# Designing a minibinder for 2,3,4,5-tetrahydropyridine-2,6-dicarboxylate N-acetyltransferase

The target is bacterial 2,3,4,5-tetrahydropyridine-2,6-dicarboxylate N-acetyltransferase.

Target sequence: MVIKDLKNKKVKVHESCFIAETADIIGDVTIGEDSSIWYKTVLRGDDNYIKVGKSTNIQDNSVVHISHLYPTVIGNYVTIGHNAIIHACTIGDCTLIGMGAIVLDGAEVGSETIIGAGSLVAPGKKIPSGVLAIGSPAKVVRELTEEEKKGLRDSAEGYVKYANEHKI

Starting binder sequence: SEEVEEGSPAFYDNKLKLFYKYVKEGLSYDDARAKVLEEYPSELAKDIADHFVSVAKRFGVKSENFKYIVLGLDYFNQ

All structures and binding outcomes described here are computed predictions, not measurements.

## The binder's helices

The first design carries V53A, which is predicted to neither help nor hurt binding. Binder residue 53 lies in helix 3 and makes no steady contact with the target as valine or alanine, which may explain why the smaller side chain is tolerated. The starting binder remains the parent sequence, the best so far and the basis for the next design.

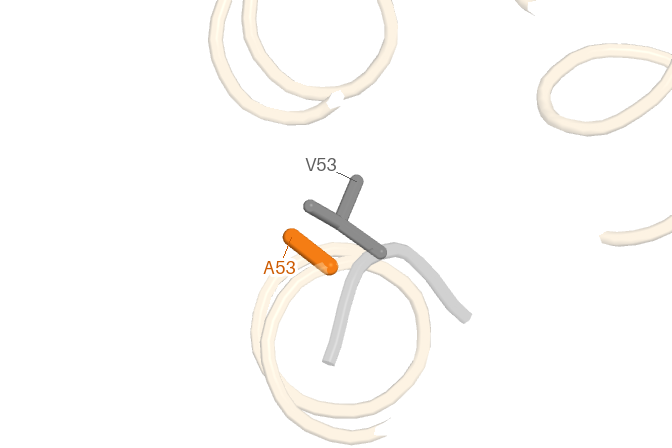
The V53A site, with the old side chain gray and the new one orange; target residues, blue in these close-ups, are too distant to appear. The close-ups each come from a single predicted structure, whose polar contacts are dashed; the description keeps to bonds found in a majority of the models.

Y12E likely makes a looser binder than the parent sequence, according to the model. Tyr12, in binder helix 1, packs against target Leu132, Val141 and Arg142, whereas the glutamate variant has no reliable docked position. A charge that might pair with the arginine seems a poor exchange for a ring that covers the neighboring hydrophobic residues.

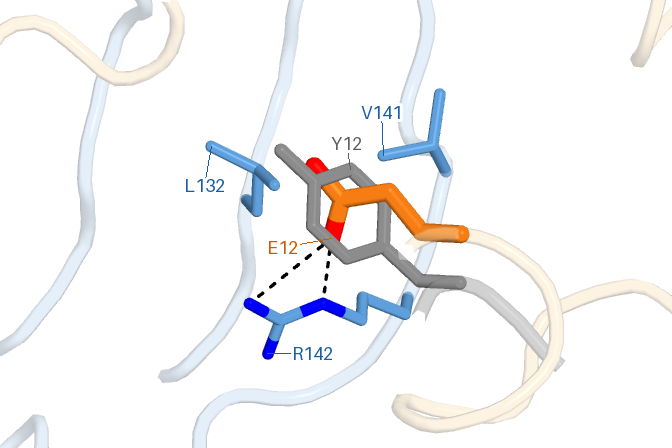
Y12E with target Leu132, Val141 and Arg142.

Swapping in V70L is expected to give a stronger binder. Val70, in binder helix 4, only grazes target Gly116 and Ala117, but Leu70 forms a backbone-to-backbone hydrogen bond with Ala117. Binder His51 also gains packing against Gly116 and a hydrogen bond to the Ala117 backbone. Leucine may act indirectly, seating the binder better against this target loop. V70L joins the parent sequence.

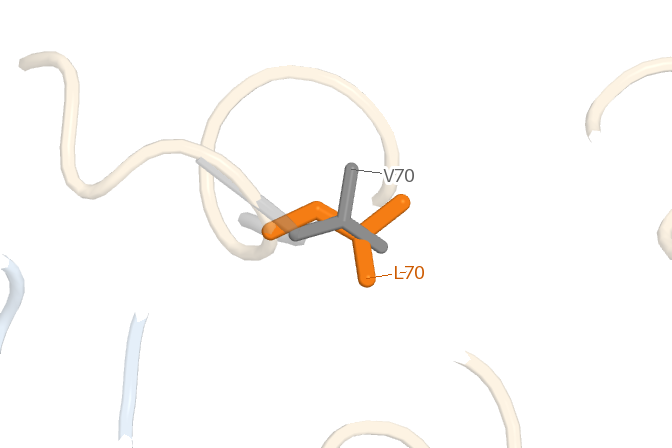
The V70L site, with no target residue near enough to draw.

The L44W form is predicted to grip the target far less tightly. Leu44, in binder helix 3, rests against Val141 on a target strand, and with tryptophan the complex can no longer be modelled with confidence. The rigid double ring is probably too bulky for this contact.

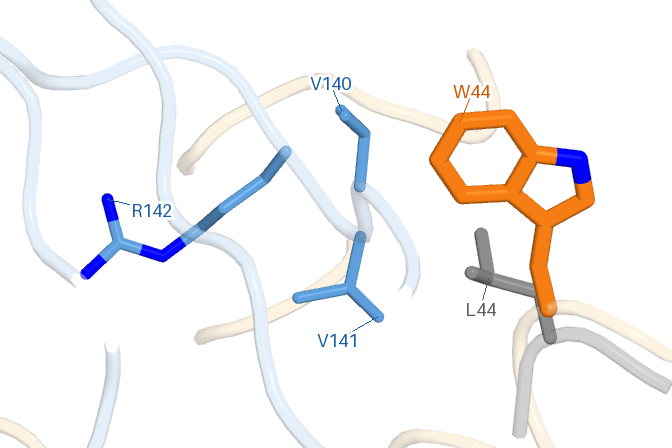
L44W with target Val140, Val141 and Arg142.

Y12L greatly hurts predicted binding. In the parent sequence, binder Tyr12 lies against target Leu132 and Arg142; with leucine, no convincing binding arrangement emerges. Hydrophobicity alone appears insufficient, perhaps because leucine lacks the reach and flat face of tyrosine.

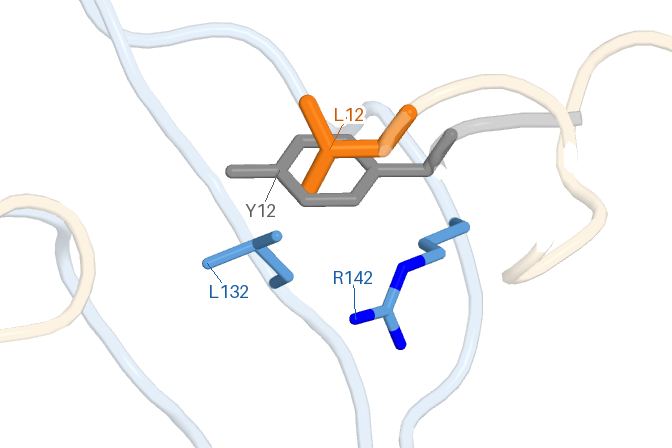
Y12L with target Leu132 and Arg142.

## The binder's loops and helix 4

E6P/K62V likely makes a far tighter binder, as modelled. Both positions lie in binder loops, and neither touches the target steadily before or after mutation. Elsewhere, binder Leu73 gains packing against target Ile114 and Glu148, while binder Lys67 comes near the similarly charged target Arg142.

Proline restricts the backbone and valine replaces a flexible, charged side chain, so the loops may hold the binder in a more suitable shape. Their separate contributions are unknown, and both enter the parent sequence.

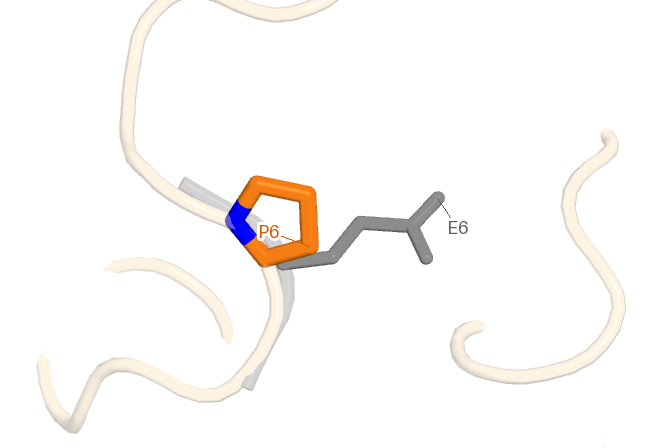
The E6P site, with no target residue close enough to show.

Swapping in K67R is expected to leave a much weaker binder. Lys67, in binder helix 4, sits near target Arg142, and the arginine variant cannot be placed reliably. The mutation keeps the potentially repulsive positive charge and puts it on a larger group, which may be harder to accommodate.

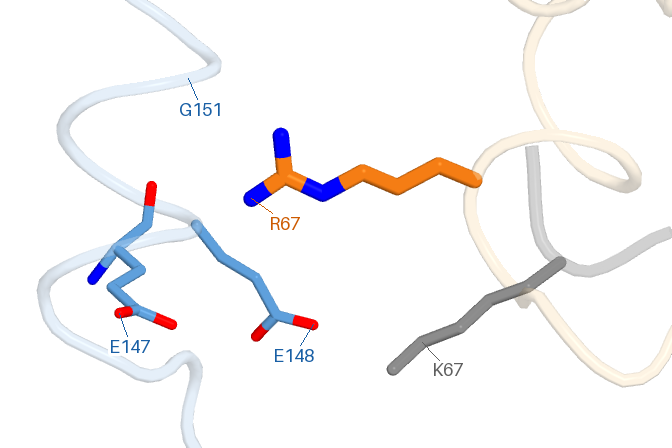
K67R laid onto the parent complex, with target Glu147, Glu148 and Gly151.

The I69A form grips the target far less tightly in the prediction. Ile69, also in binder helix 4, only brushes target Ala117, yet alanine leaves the docking uncertain. So faint a contact hardly explains the loss; isoleucine may instead support the binder's own structure.

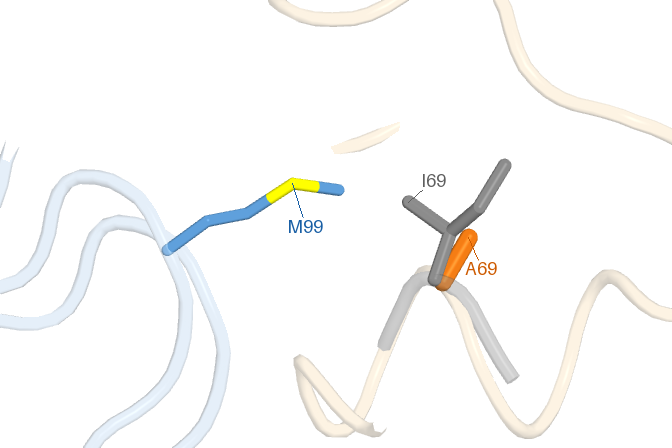
I69A with target Met99.

## The surface facing the target's strands

Y12F is predicted to hurt binding severely. Phenylalanine still packs against target Leu132 and Arg142. Binder His51 loses its packing on target Gly116 and gains packing and a hydrogen bond at Gly135, while binder Pro9 picks up target Arg142. These changes do not clearly explain the penalty. Since only the hydroxyl is removed, and glutamate and leucine also fare poorly, the position seems to need both the ring and its polar tip.

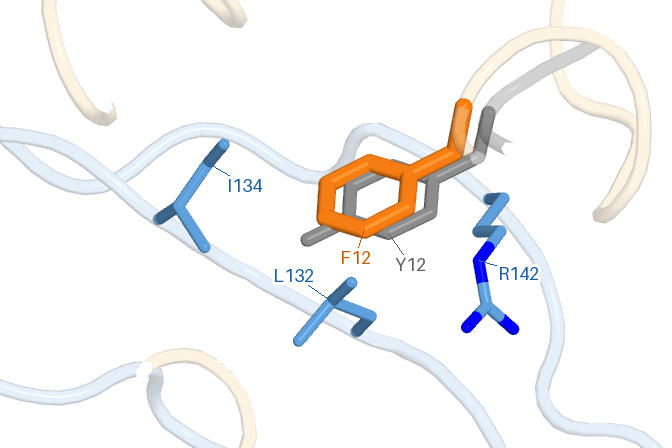
Y12F with target Leu132, Ile134 and Arg142.

D47E/D50N likely yields a far looser binder, by the model's estimate. In binder helix 3, Asp47 forms a salt bridge with target Lys139, while Asp50 has no lasting target contact. The variant has no dependable docked position. Lengthening one acid and neutralizing the other could each matter, and this design cannot separate them.

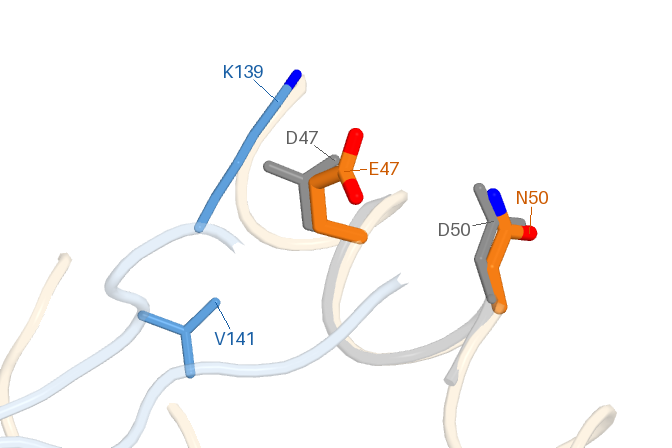
D47E/D50N with target Lys139 and Val141.

Swapping in L71F is expected to weaken binding greatly. Leu71, in binder helix 4, packs against target Leu132, which also meets binder Tyr12. With phenylalanine, the model finds no convincing complex. The broad ring probably fits this shared patch less well than a compact aliphatic side chain.

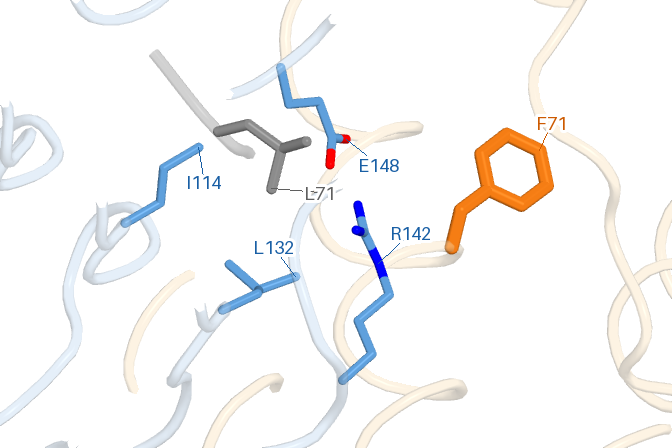
L71F laid onto the parent complex, with target Ile114, Leu132, Arg142 and Glu148.

The D47E/V53A form is predicted to grip far less tightly. Binder Glu47 keeps the salt bridge to target Lys139 and also packs against it, while Ala53 remains out of contact. However, the binder shifts: its Leu73 loses target Glu148 and Gly151, and its Lys67 leaves target Arg142.

V53A alone was neutral in an earlier parent sequence, so suspicion falls on D47E, although it is never tested alone. A longer acid may keep the salt bridge at the cost of displacing the binder.

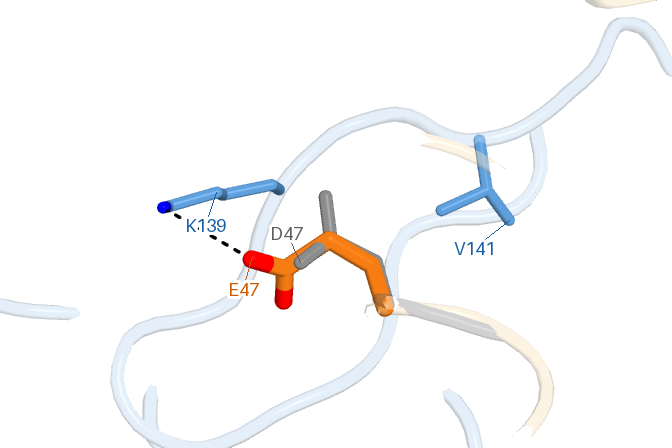
D47E with target Lys139 and Val141.

## Around target Arg142 and the nearby helix

S8E sharply reduces predicted binding. Serine and glutamate at this binder loop position both make only glancing contact with target Arg142, so the added charge gains no salt bridge. Binder Lys67 also moves away from Arg142, which should, if anything, ease repulsion. The contacts leave the outcome unexplained.

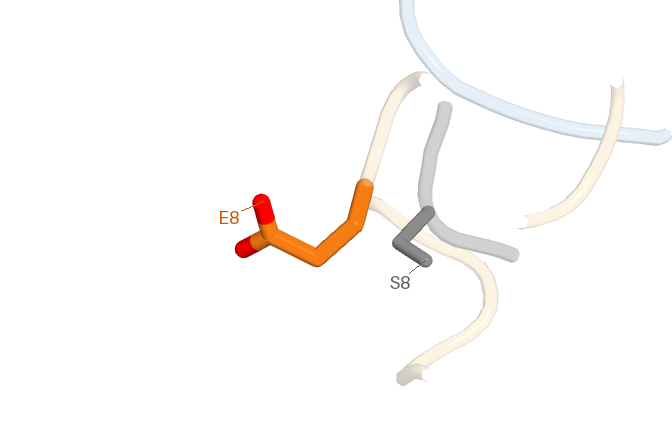
The S8E site, with no target residue within drawing range.

L44Y/L73E likely makes a much looser binder, the model indicates, and its placement becomes uncertain. Binder Leu44 packs against target Val141, while Leu73, in a binder loop, nestles among target Leu96, Ile114, Glu148, Gly151 and Leu152. Tyrosine may crowd the first site, and glutamate would bring a negative charge into a largely hydrophobic pocket beside another acid. Either mutation could be responsible.

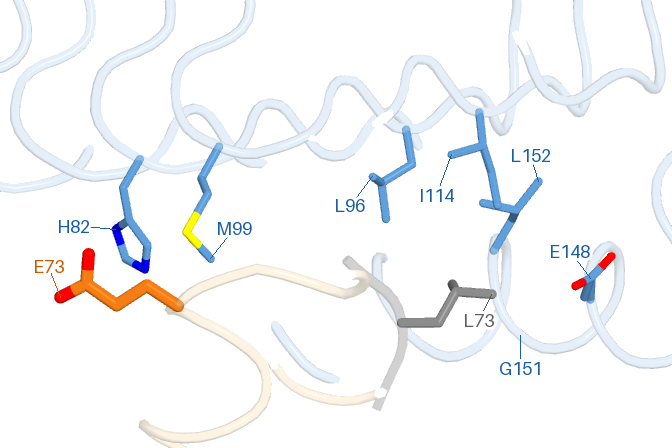
L73E laid onto the parent complex, with target residues including Leu96, Ile114, Glu148 and Leu152.

Swapping in I69M is expected to leave a far weaker binder. Like isoleucine, methionine only skims target Ala117. Binder Gly7 and Asp74 gain hydrogen bonds to target Glu143 and His82, respectively, and binder Leu71 reaches target Ile114. Meanwhile, binder Leu73 loses target Ile114 and Glu148, and binder Lys67 leaves target Arg142. The new contacts apparently do not make up for disturbing the Leu73 pocket.

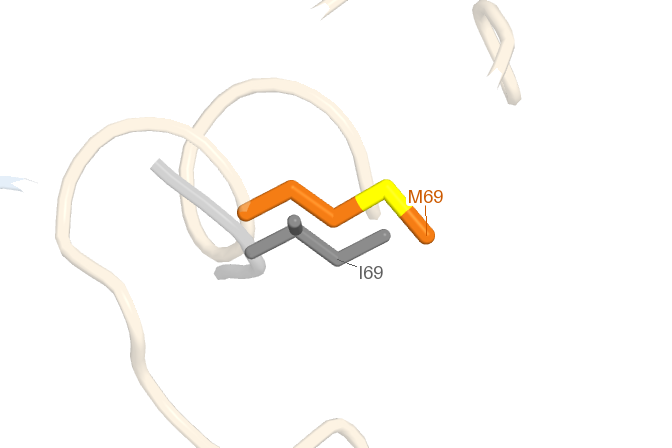
The I69M site, with no target residue near enough to appear.

## Helix 1 and the other binder helices

The P9A/L44M form is predicted to grip about as tightly as the parent sequence. In binder helix 1, Pro9 packs against target Thr145, whereas alanine only brushes Thr145 and Arg142. Binder Met44 preserves the packing on target Val141, suggesting that a flexible chain fits where a bulky ring does not. The mutations could also offset each other, and neither is carried forward.

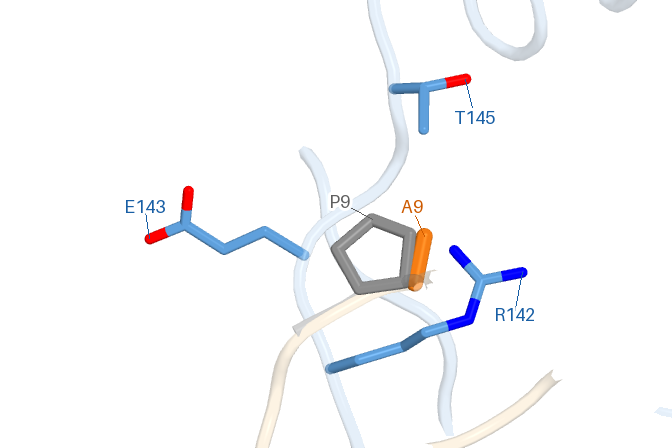
P9A with target Arg142, Glu143 and Thr145.

K15L helps predicted binding. Position 15, in binder helix 1, has no steady target contact as lysine or leucine, but binder Ile48 gains packing against target Ile134. Leucine may improve packing within the binder and so adjust how helix 3 meets the target. K15L joins the parent sequence.

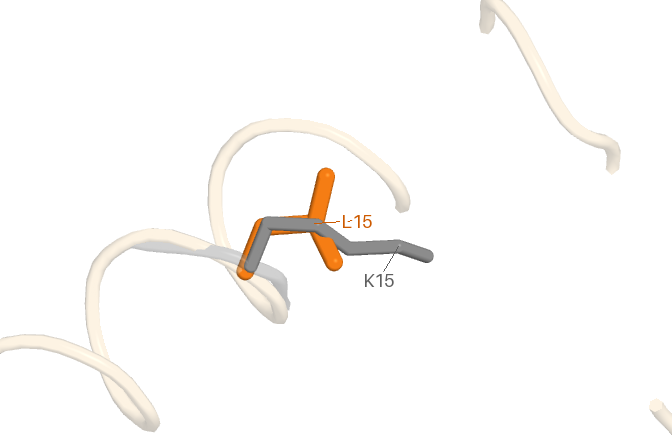
The K15L site, with no target residue close enough to draw.

I69T likely makes a looser binder than this parent sequence, as computed. Threonine keeps the faint contact with target Ala117, and binder Asp74 gains a hydrogen bond to target Tyr159. However, binder Ile48 loses target Ile134, binder Leu73 loses target Ile114, and binder Lys67 leaves target Arg142. Taken with alanine and methionine, this suggests that position 69 needs isoleucine's combination of size, branching and hydrophobicity.

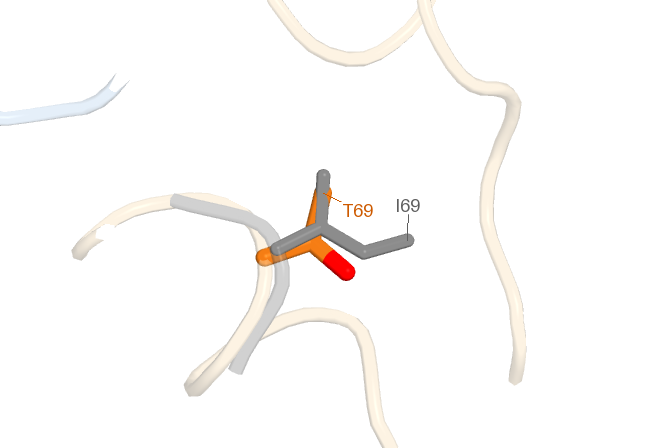
The I69T site, with no target residue close enough to show.

## What this target wants from a binder

The best design combines E6P, K15L, K62V and V70L. It is predicted to bind far better than the starting binder, with a confidently modelled interface.

Final binder sequence: SEEVEPGSPAFYDNLLKLFYKYVKEGLSYDDARAKVLEEYPSELAKDIADHFVSVAKRFGVVSENFKYILLGLDYFNQ

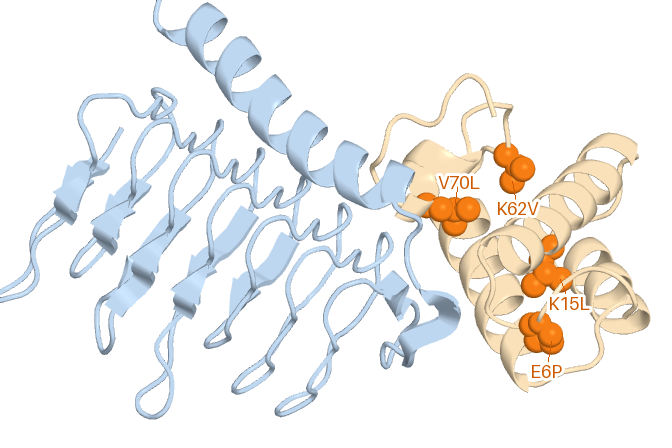
The final complex, with the target pale blue, the binder pale orange and the side chains that differ from the start as orange spheres.

Along the target's strands, the predictions favor tyrosine at binder position 12, against Leu132 and Arg142, and leucine at 71, against Leu132. Binder position 44 suits leucine, or possibly methionine, against target Val141, with Ile48 covering target Ile134 and Val141. The short acid of binder Asp47 appears to be the preferred partner for target Lys139.

At the target's loops, the predictions favor binder Leu70, whose backbone, together with binder His51, hydrogen-bonds to target Ala117. Binder Val55, Arg58 and Phe59 pack against target Ala117, Gly100 and Met99, respectively, though none is tested by mutation. Beside the target's helix, binder Leu73 packs among Ile114, Glu148, Gly151 and Leu152, a site that appears to suit a hydrophobic side chain, and binder Tyr75 hydrogen-bonds to target Glu148.

The predictions disfavor replacing binder Tyr12 or Ile69, placing large rings at 44 or 71, arginine at 67 or glutamate at 8, and probably glutamate at 47 or 73. They favor Leu15 and the Pro6/Val62 pair, which seem to act without touching the target, by positioning the binder residues that do.